# Substitutions in a minibinder against a DUF5615 protein

The starting design is a 78-residue minibinder with three helices, modelled with its second helix lying along a DUF5615 domain-containing protein from Hyphomicrobiales. All structures and binding effects here are computed, so experiments might show something different.

Target: MMRVMLDEGVPRHLAQALTTFSLHASAFPNTWKGIRNGLLLARVQAEGYDVLLTNDKSIGRQQNMLGRMIAVVAVPTNWRPLLMPRAADIAATIRLAKPGDHISIALNGSRRIDNRPVGGTTLPPIAPFQVWAP

Starting design: MSQAQVLKRMKKMNPEEARAFLKKLIKNYKLEIGLLKEDVAEAESDSDRAKYSSELRSAKRMLAFVRRLLRENFGETQ

Structure prediction before any mutation:
């Protein structure tokens, strides 16, 4: 069963929601507040997690994911009304992650593995996260 | 989303789209307020409780603002 650490910016209610989809999801520990992104990835790996779920799309672009035993999955928003109803799609995306991957989910529902040479790898899209379109 | 961003988006919409947008925002801020009340009640530290309380106040302000826009622009309440 994959172990998922939620980054500080991700709503904590999502941890329980993801657990209903056969993931061991943990809310960001108070004792980890202030850890810089490079040290955060090392800490997540050292604590035995498989995935960091974050709303900061820059983590995977700024950090070398090559050789790491964890993946990063980036959600397009931290706004609870957009994110919380999508726990199933987020969980499915997490299950696609392999060690060293950085996967991003866009507001329009497109998904890609961003840490590949030019162009990246595109994944099948999910429904858009847009709340303000009819 | 800020109040200014709400107004900016409305200007790009026809009246029916704007009405639907405001109604959807009201529903979403009500959901966010509900979840934030749980966060406040369950907070493990005073620091977390203060953070969630501040977010709760901001969400309530946004709900009030969006309700006012719906009323002022479309004569509706929600």
């Amino acid at each position: 069963m994959m172990r998922v650490m939620l980054d500080e910016g991700v709503p904590r209610h999502l941890a329980q929601a993801l657990t209903t989809f056969s993931l061991h999801a943990s809310a960001f520990p108070n004792t980890w507040k202030g850890i810089r992104n490079g040290l955060l990835l090392a800490r997540v790996q050292a604590e035995g997690y498989d995935v960091l779920l974050t709303n900061d799309k820059s983590i995977g672009r700024q950090q070398n994911m090559l050789g790491r035993m964890i993946a990063v999955v980036a959600v397009p928003t931290n706004w609870r009304p957009l994110l919380m109803p999508r726990a199933a799609d987020i969980a499915a995306t997490i299950r696609l992650a392999k060690p060293g991957d950085h996967i991003s989910i866009a507001l329009n529902g497109s998904r890609r593995i961003d840490n590949r040479p030019v162009g990246g790898t595109t994944l099948p899209p999910i429904a858009p996260f847009q709340v303000w379109a009819p | 989303m800020s109040q200014a961003q709400v107004l900016k988006r409305m200007k790009k919409m026809n009246p029916e789209e704007a009405r639907a947008f405001l109604k959807k925002l009201i529903k979403n801020y009500k959901l966010e307020i509900g979840l934030l009340k749980e966060d406040v009640a369950e907070a493990e530290s005073d620091s977390d409780r203060a953070k969630y309380s501040s977010e709760l106040r901001s969400a309530k302000r946004m709900l009030a603002f969006v309700r006012r826009l719906l009323r002022e622009n479309f004569g509706e309440t929600q």

Target residues are always marked as such; all others belong to the binder. In the middle of helix 2, Asn28, Tyr29, Leu31 and Glu32 gather around target Trp79 and Pro81, while Leu35 lies against target His13 and Arg80. Glu32, Asp39 and helix 3's Glu55 form salt bridges with target Arg80, and Asp39 and Glu42 pair with target Arg12. At the other end, Met1, Arg9 and Phe21 meet target Trp132.

1. What does Glu32Tyr do in helix 2? Result: The variant is a far poorer predicted binder than the start. Glu32 hydrogen-bonds to target Trp79 and pairs with target Arg80, whereas with tyrosine the binder cannot be placed reliably. The bulky ring may fit poorly here.

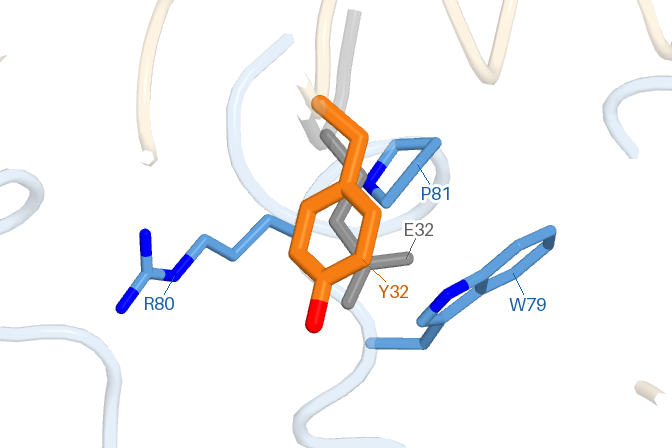
Glu32Tyr is shown with the old side chain in gray, the new one in orange, and target Trp79, Arg80 and Pro81 in blue. Dashes in these pictures mark polar contacts in a single prediction; the text follows the consensus of the predictions, so the two can differ.

2. How does the neighboring substitution Leu31Ala fare? Result: It makes a far poorer predicted binder than the start. Leu31 rests on target Pro81, and the alanine variant has no dependable bound arrangement. A methyl group is probably too small to cover the proline ring.

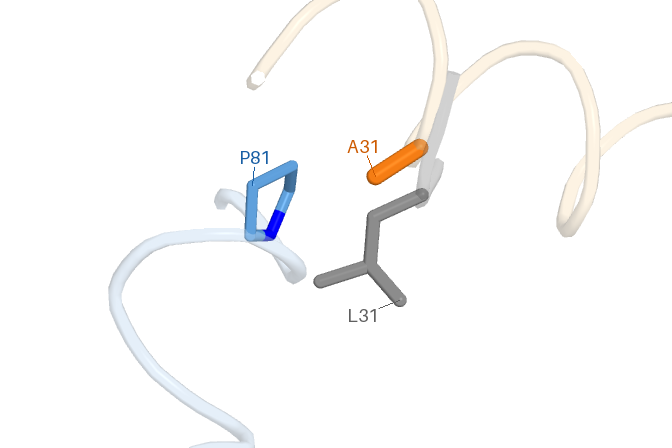
Leu31Ala is shown beside target Pro81.

3. What happens when Glu32Gln and Leu35Tyr come together? Result: This is a better predicted binder and becomes the best design so far. Gln32 stays against target Trp79 and Pro81, without glutamate's hydrogen bond or salt bridge. Tyr35 keeps leucine's contact with target Arg80 but trades target His13 for Pro81 and Met84. The binder shifts, and among other losses Glu38 parts from target His13. The broad ring may repay those losses by covering nonpolar surface, though neither substitution is tested alone.

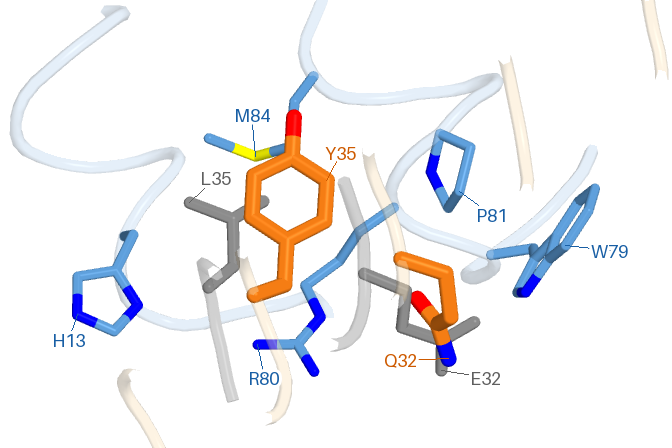
Glu32Gln and Leu35Tyr appear with target His13, Trp79, Arg80, Pro81 and Met84.

4. What follows from adding a negative charge to helix 2 with Asn28Glu? Result: Predicted binding is about the same, so Asn28 stays. Asparagine touches target Trp79 and Pro81; glutamate hydrogen-bonds to that tryptophan and lies against target Pro81 and Leu82. Glu42 also gains a hydrogen bond to target His13. The new bonds may only offset the cost of taking polar groups out of water.

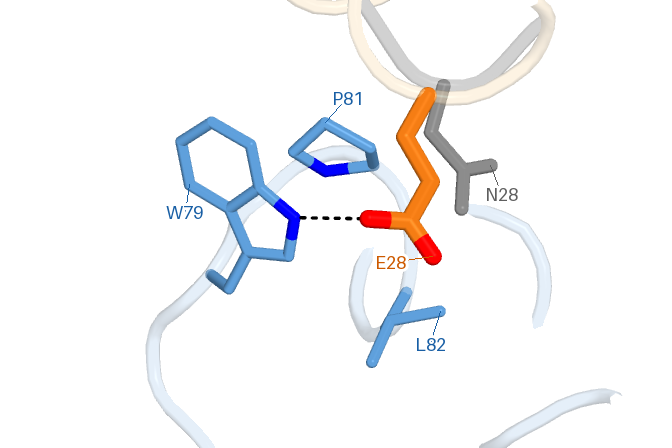
Asn28Glu is drawn with target Trp79, Pro81 and Leu82.

5. How do Phe21Met, Tyr29Arg, Leu31Met and Asp39Met act together along helix 2? Result: They give a far poorer predicted binder and are set aside. The original residues meet target Trp132, Trp79, Pro81 and Arg80, respectively, and the variant has no trustworthy placement. Adding a positive charge and removing an acid near target Arg80 may hurt, but no single substitution can be blamed.

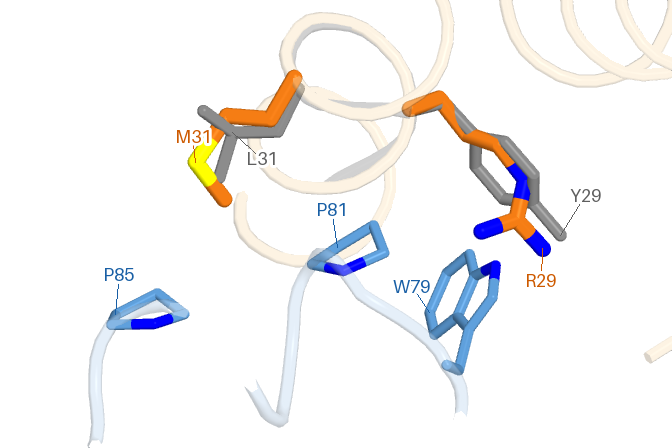
Tyr29Arg and Leu31Met are overlaid on the earlier design's pose, with target Trp79, Pro81 and Pro85.

6. What does an aromatic ring do at position 28, through Asn28Phe? Result: The variant is a far poorer predicted binder than the best design so far. Phenylalanine keeps asparagine's partners and adds target Leu82, but the binder moves. Tyr29 and Gln32 leave target Trp79, and Lys24 leaves target Trp132. The ring seems to displace its neighbors, at a cost that new polar contacts from Glu38 and Glu42 do not recover.

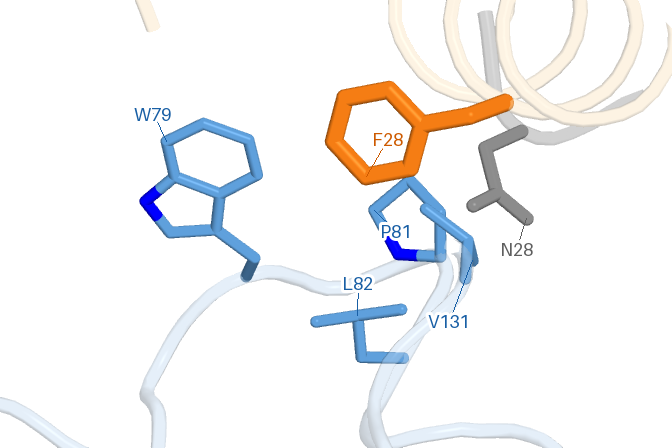
Asn28Phe appears with target Trp79, Pro81, Leu82 and Val131.

7. How does Tyr35Ile compare with the best design so far? Result: Isoleucine makes a far poorer predicted binder, and Tyr35 stays. It still touches target Arg80 and Met84, but meets target His13 in place of Pro81. The binder shifts, drawing Gln32 off target Trp79 and onto target Arg80. Tyrosine's reach to the proline probably helps seat the helix.

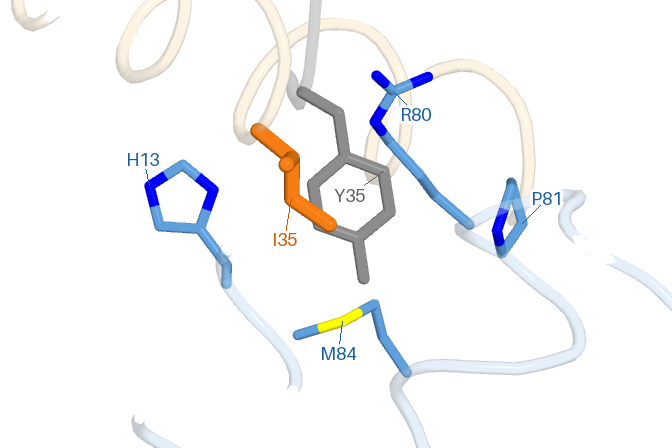
Tyr35Ile is shown among target His13, Arg80, Pro81 and Met84.

8. What about a positive charge at position 28, through Asn28Lys? Result: This is a far poorer predicted binder and is not kept. Lysine touches target Trp79 and Pro81 just as asparagine does, so the contacts do not explain the drop. Its charge may be unwelcome on a surface that includes target Arg80.

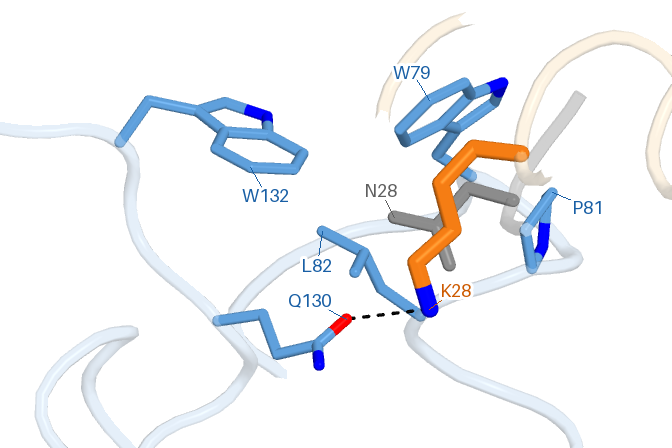
Asn28Lys is drawn with target Trp79, Pro81, Leu82, Gln130 and Trp132.

9. What does Val66Leu do in helix 3? Result: It yields a better predicted binder and is carried forward. Neither side chain makes lasting contact with the target, although Arg9 gains a hydrogen bond to the backbone of target Pro134. The larger leucine may act indirectly, by adjusting how the binder's helices fit together.

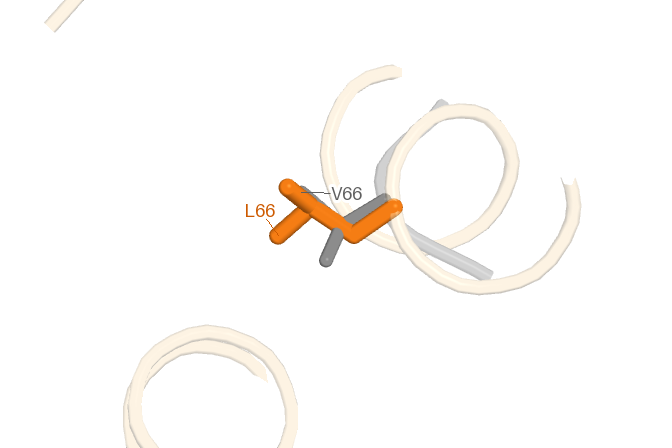
Val66Leu is shown with no target residue near enough to draw.

10. What is the joint effect of Arg9Ala, Phe21Met, Asn28Glu and Ser58Ala? Result: Predicted binding is essentially unchanged, and the set is not kept. In helix 1, Ala9 gives up arginine's contacts with target Trp132, Ala133 and Pro134. Met21 replaces phenylalanine against target Trp132, joined by the binder's Met13. Glu28 again hydrogen-bonds to target Trp79, while position 58 in helix 3 remains off the interface. Gains and losses may cancel, or each may be small.

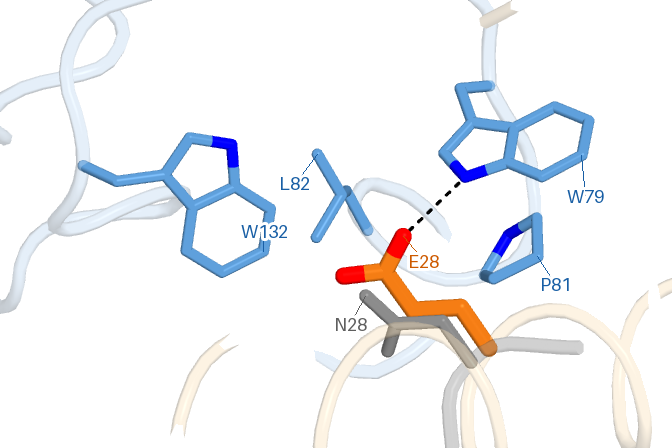
Asn28Glu appears with target Trp79, Pro81, Leu82 and Trp132.

11. How does Leu31Ala fare alongside Gln32Leu? Result: The pair makes a poorer predicted binder than the best design so far. Leu32 retains glutamine's contacts with target Trp79 and Pro81, but Ala31 only grazes the proline, and Arg9 loses its hydrogen bond to target Pro134. Given trial 2, shortening Leu31 is the likelier cause.

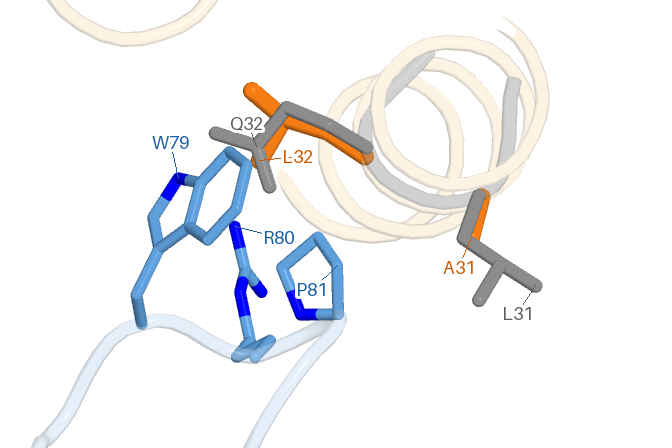
Gln32Leu and Leu31Ala are drawn with target Trp79, Arg80 and Pro81.

12. What comes of combining Met1His, Phe21Met, Tyr35Asp and Asp39Glu? Result: The variant is a far poorer predicted binder and is dropped. Beforehand, Met1 brushes target Trp132, Phe21 rests on it, Tyr35 spans target Arg80, Pro81 and Met84, and Asp39 pairs with that arginine. Afterward, the binder's position is too uncertain to read contacts. Tyr35Asp is a plausible cause, since a small acid cannot cover the same nonpolar surface.

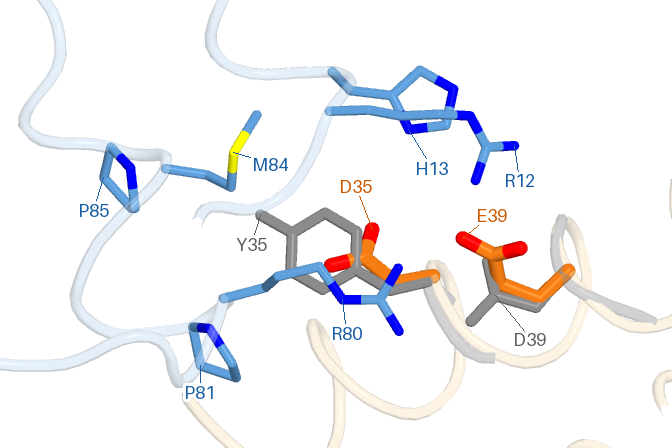
Tyr35Asp and Asp39Glu are overlaid on the earlier design's pose, with target Arg12, His13, Arg80, Pro81, Met84 and Pro85.

13. How does the design respond to Arg9Trp, Lys24Met, Tyr35Glu and Asp39Tyr? Result: It becomes a far poorer predicted binder, so none is kept. The substitutions replace Arg9 against target Trp132 to Pro134, Lys24 against target Val131 and Trp132, and both Tyr35 and Asp39 at target Arg80. No convincing complex emerges. Losing the ring at 35 and the salt bridge at 39 may matter most, though the effects cannot be separated.

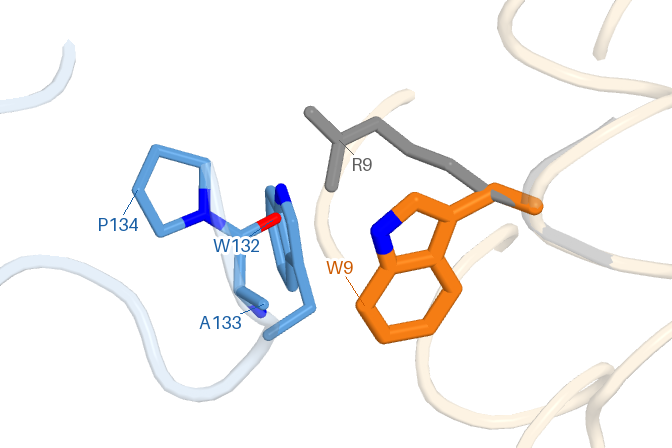
Arg9Trp is overlaid on the earlier design's pose, with target Trp132, Ala133 and Pro134.

14. What do Gln32Tyr and Glu42Thr do in helix 2? Result: Together they make a poorer predicted binder than the best design so far. Tyr32 touches target Trp79 and Pro81 as glutamine does, while Thr42 loses glutamate's salt bridge to target Arg12. Either could contribute, although trial 1 also suggests that tyrosine suits position 32 poorly.

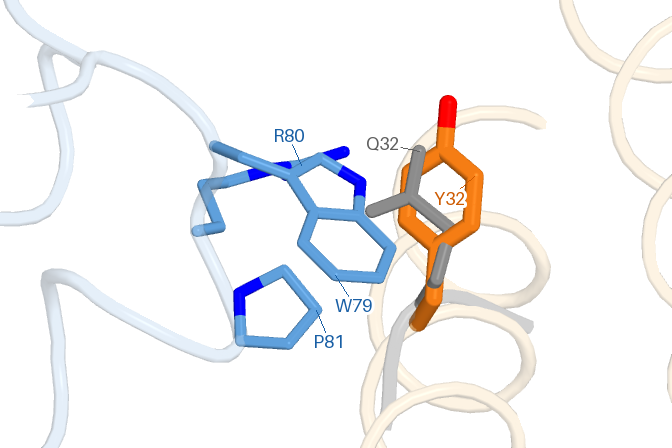
Gln32Tyr is shown with target Trp79, Arg80 and Pro81.

15. What happens with Gln5Ser, Phe21Met, Lys24Ala and Glu55Asp? Result: The combination is a better predicted binder, and all four are carried forward. Met21 and Ala24 stay against target Trp132, and Met13 joins them from a binder loop. Position 24 lets go of target Val131, and Glu42 loses its salt bridge to target Arg12. Positions 5 and 55 have no persistent target contact before or after. A snugger nonpolar setting for the tryptophan may explain the gain, but the credit belongs to the set.

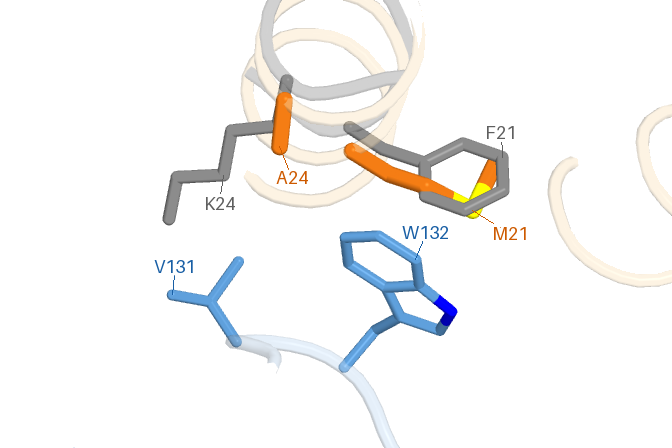
Lys24Ala and Phe21Met appear with target Val131 and Trp132.

16. What does Arg9Ala do on its own? Result: It gives a comparable predicted binder, and Arg9 stays. Arginine lies against target Trp132 and Pro134 and hydrogen-bonds to the backbone of target Ala133; alanine keeps none of this. These contacts at the target chain's end apparently add little, perhaps because it is mobile.

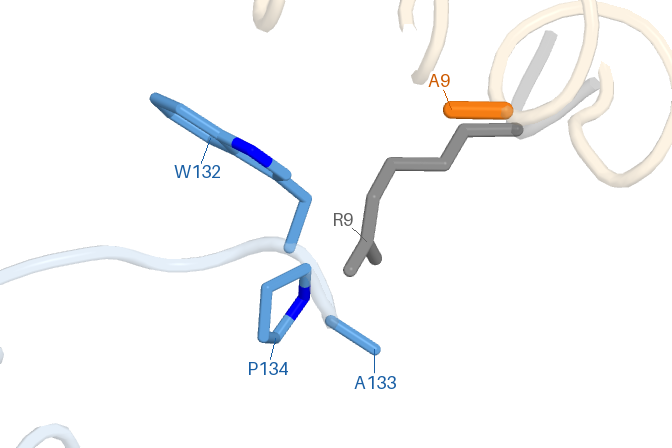
Arg9Ala is drawn beside target Trp132, Ala133 and Pro134.

17. How do Leu25Val and Asn28Asp fare in helix 2? Result: Predicted binding is about level with the best design so far, which is retained. Val25 touches target Trp132 as leucine does. Asp28 keeps target Pro81 but loses target Trp79, while Met1 gains contact with target Trp132 and Glu42 hydrogen-bonds to target His13. These modest changes in shape seem to be tolerated together.

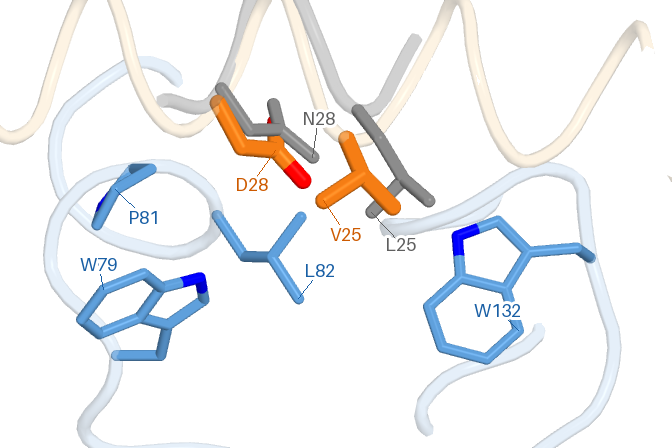
Asn28Asp and Leu25Val are shown with target Trp79, Pro81, Leu82 and Trp132.

18. What is the effect of introducing two acids, Asn28Glu and Gln32Glu? Result: The variant is a similar predicted binder and is not adopted. Glu28 hydrogen-bonds to target Trp79, and Glu32 exchanges contact with target Pro81 for a salt bridge to target Arg80. Asp39 gains a salt bridge to target Arg12, while Arg9 loses its hydrogen bond to target Ala133. Water may compete well enough for these charges that pairing them brings little.

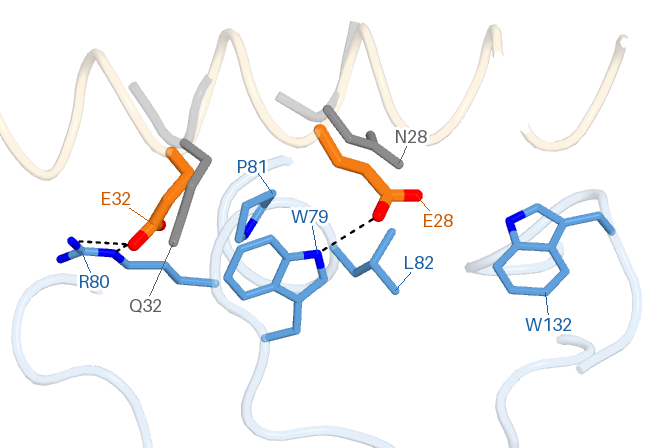
Asn28Glu and Gln32Glu appear with target Trp79, Arg80, Pro81, Leu82 and Trp132.

The best design overall comes from trial 15 and carries Gln5Ser, Phe21Met, Lys24Ala, Glu32Gln, Leu35Tyr, Glu55Asp and Val66Leu. It is a far better predicted binder than the start, with a confidently modelled interface.

Final design: MSQASVLKRMKKMNPEEARAMLKALIKNYKLQIGYLKEDVAEAESDSDRAKYSSDLRSAKRMLAFLRRLLRENFGETQ

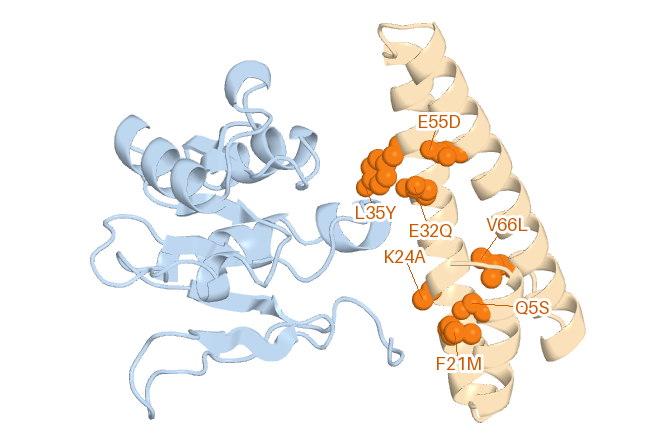
The final complex shows the target in pale blue, the binder in pale orange, and side chains that differ from the start as orange spheres.

Against this target, the predictions favor a helix that covers target Trp79, Arg80, Pro81 and Met84. The clearest preferences are leucine at binder position 31 and tyrosine at 35, both on the proline. Tyr29 and Gln32 rest on target Trp79 and Asp39 pairs with target Arg80, though their individual contributions are not isolated. Position 28 accepts asparagine or an acid, and position 32 glutamine or glutamate.

The predictions also favor nonpolar side chains around target Trp132, supplied by Met13, Met21, Ala24 and Leu25, and leucine at position 66, away from the interface. They disfavor alanine at 31, tyrosine at 32, phenylalanine or lysine at 28, and isoleucine or probably an acid at 35. Arg9 appears dispensable, and extra hydrogen bonds or salt bridges do not by themselves make a better predicted binder.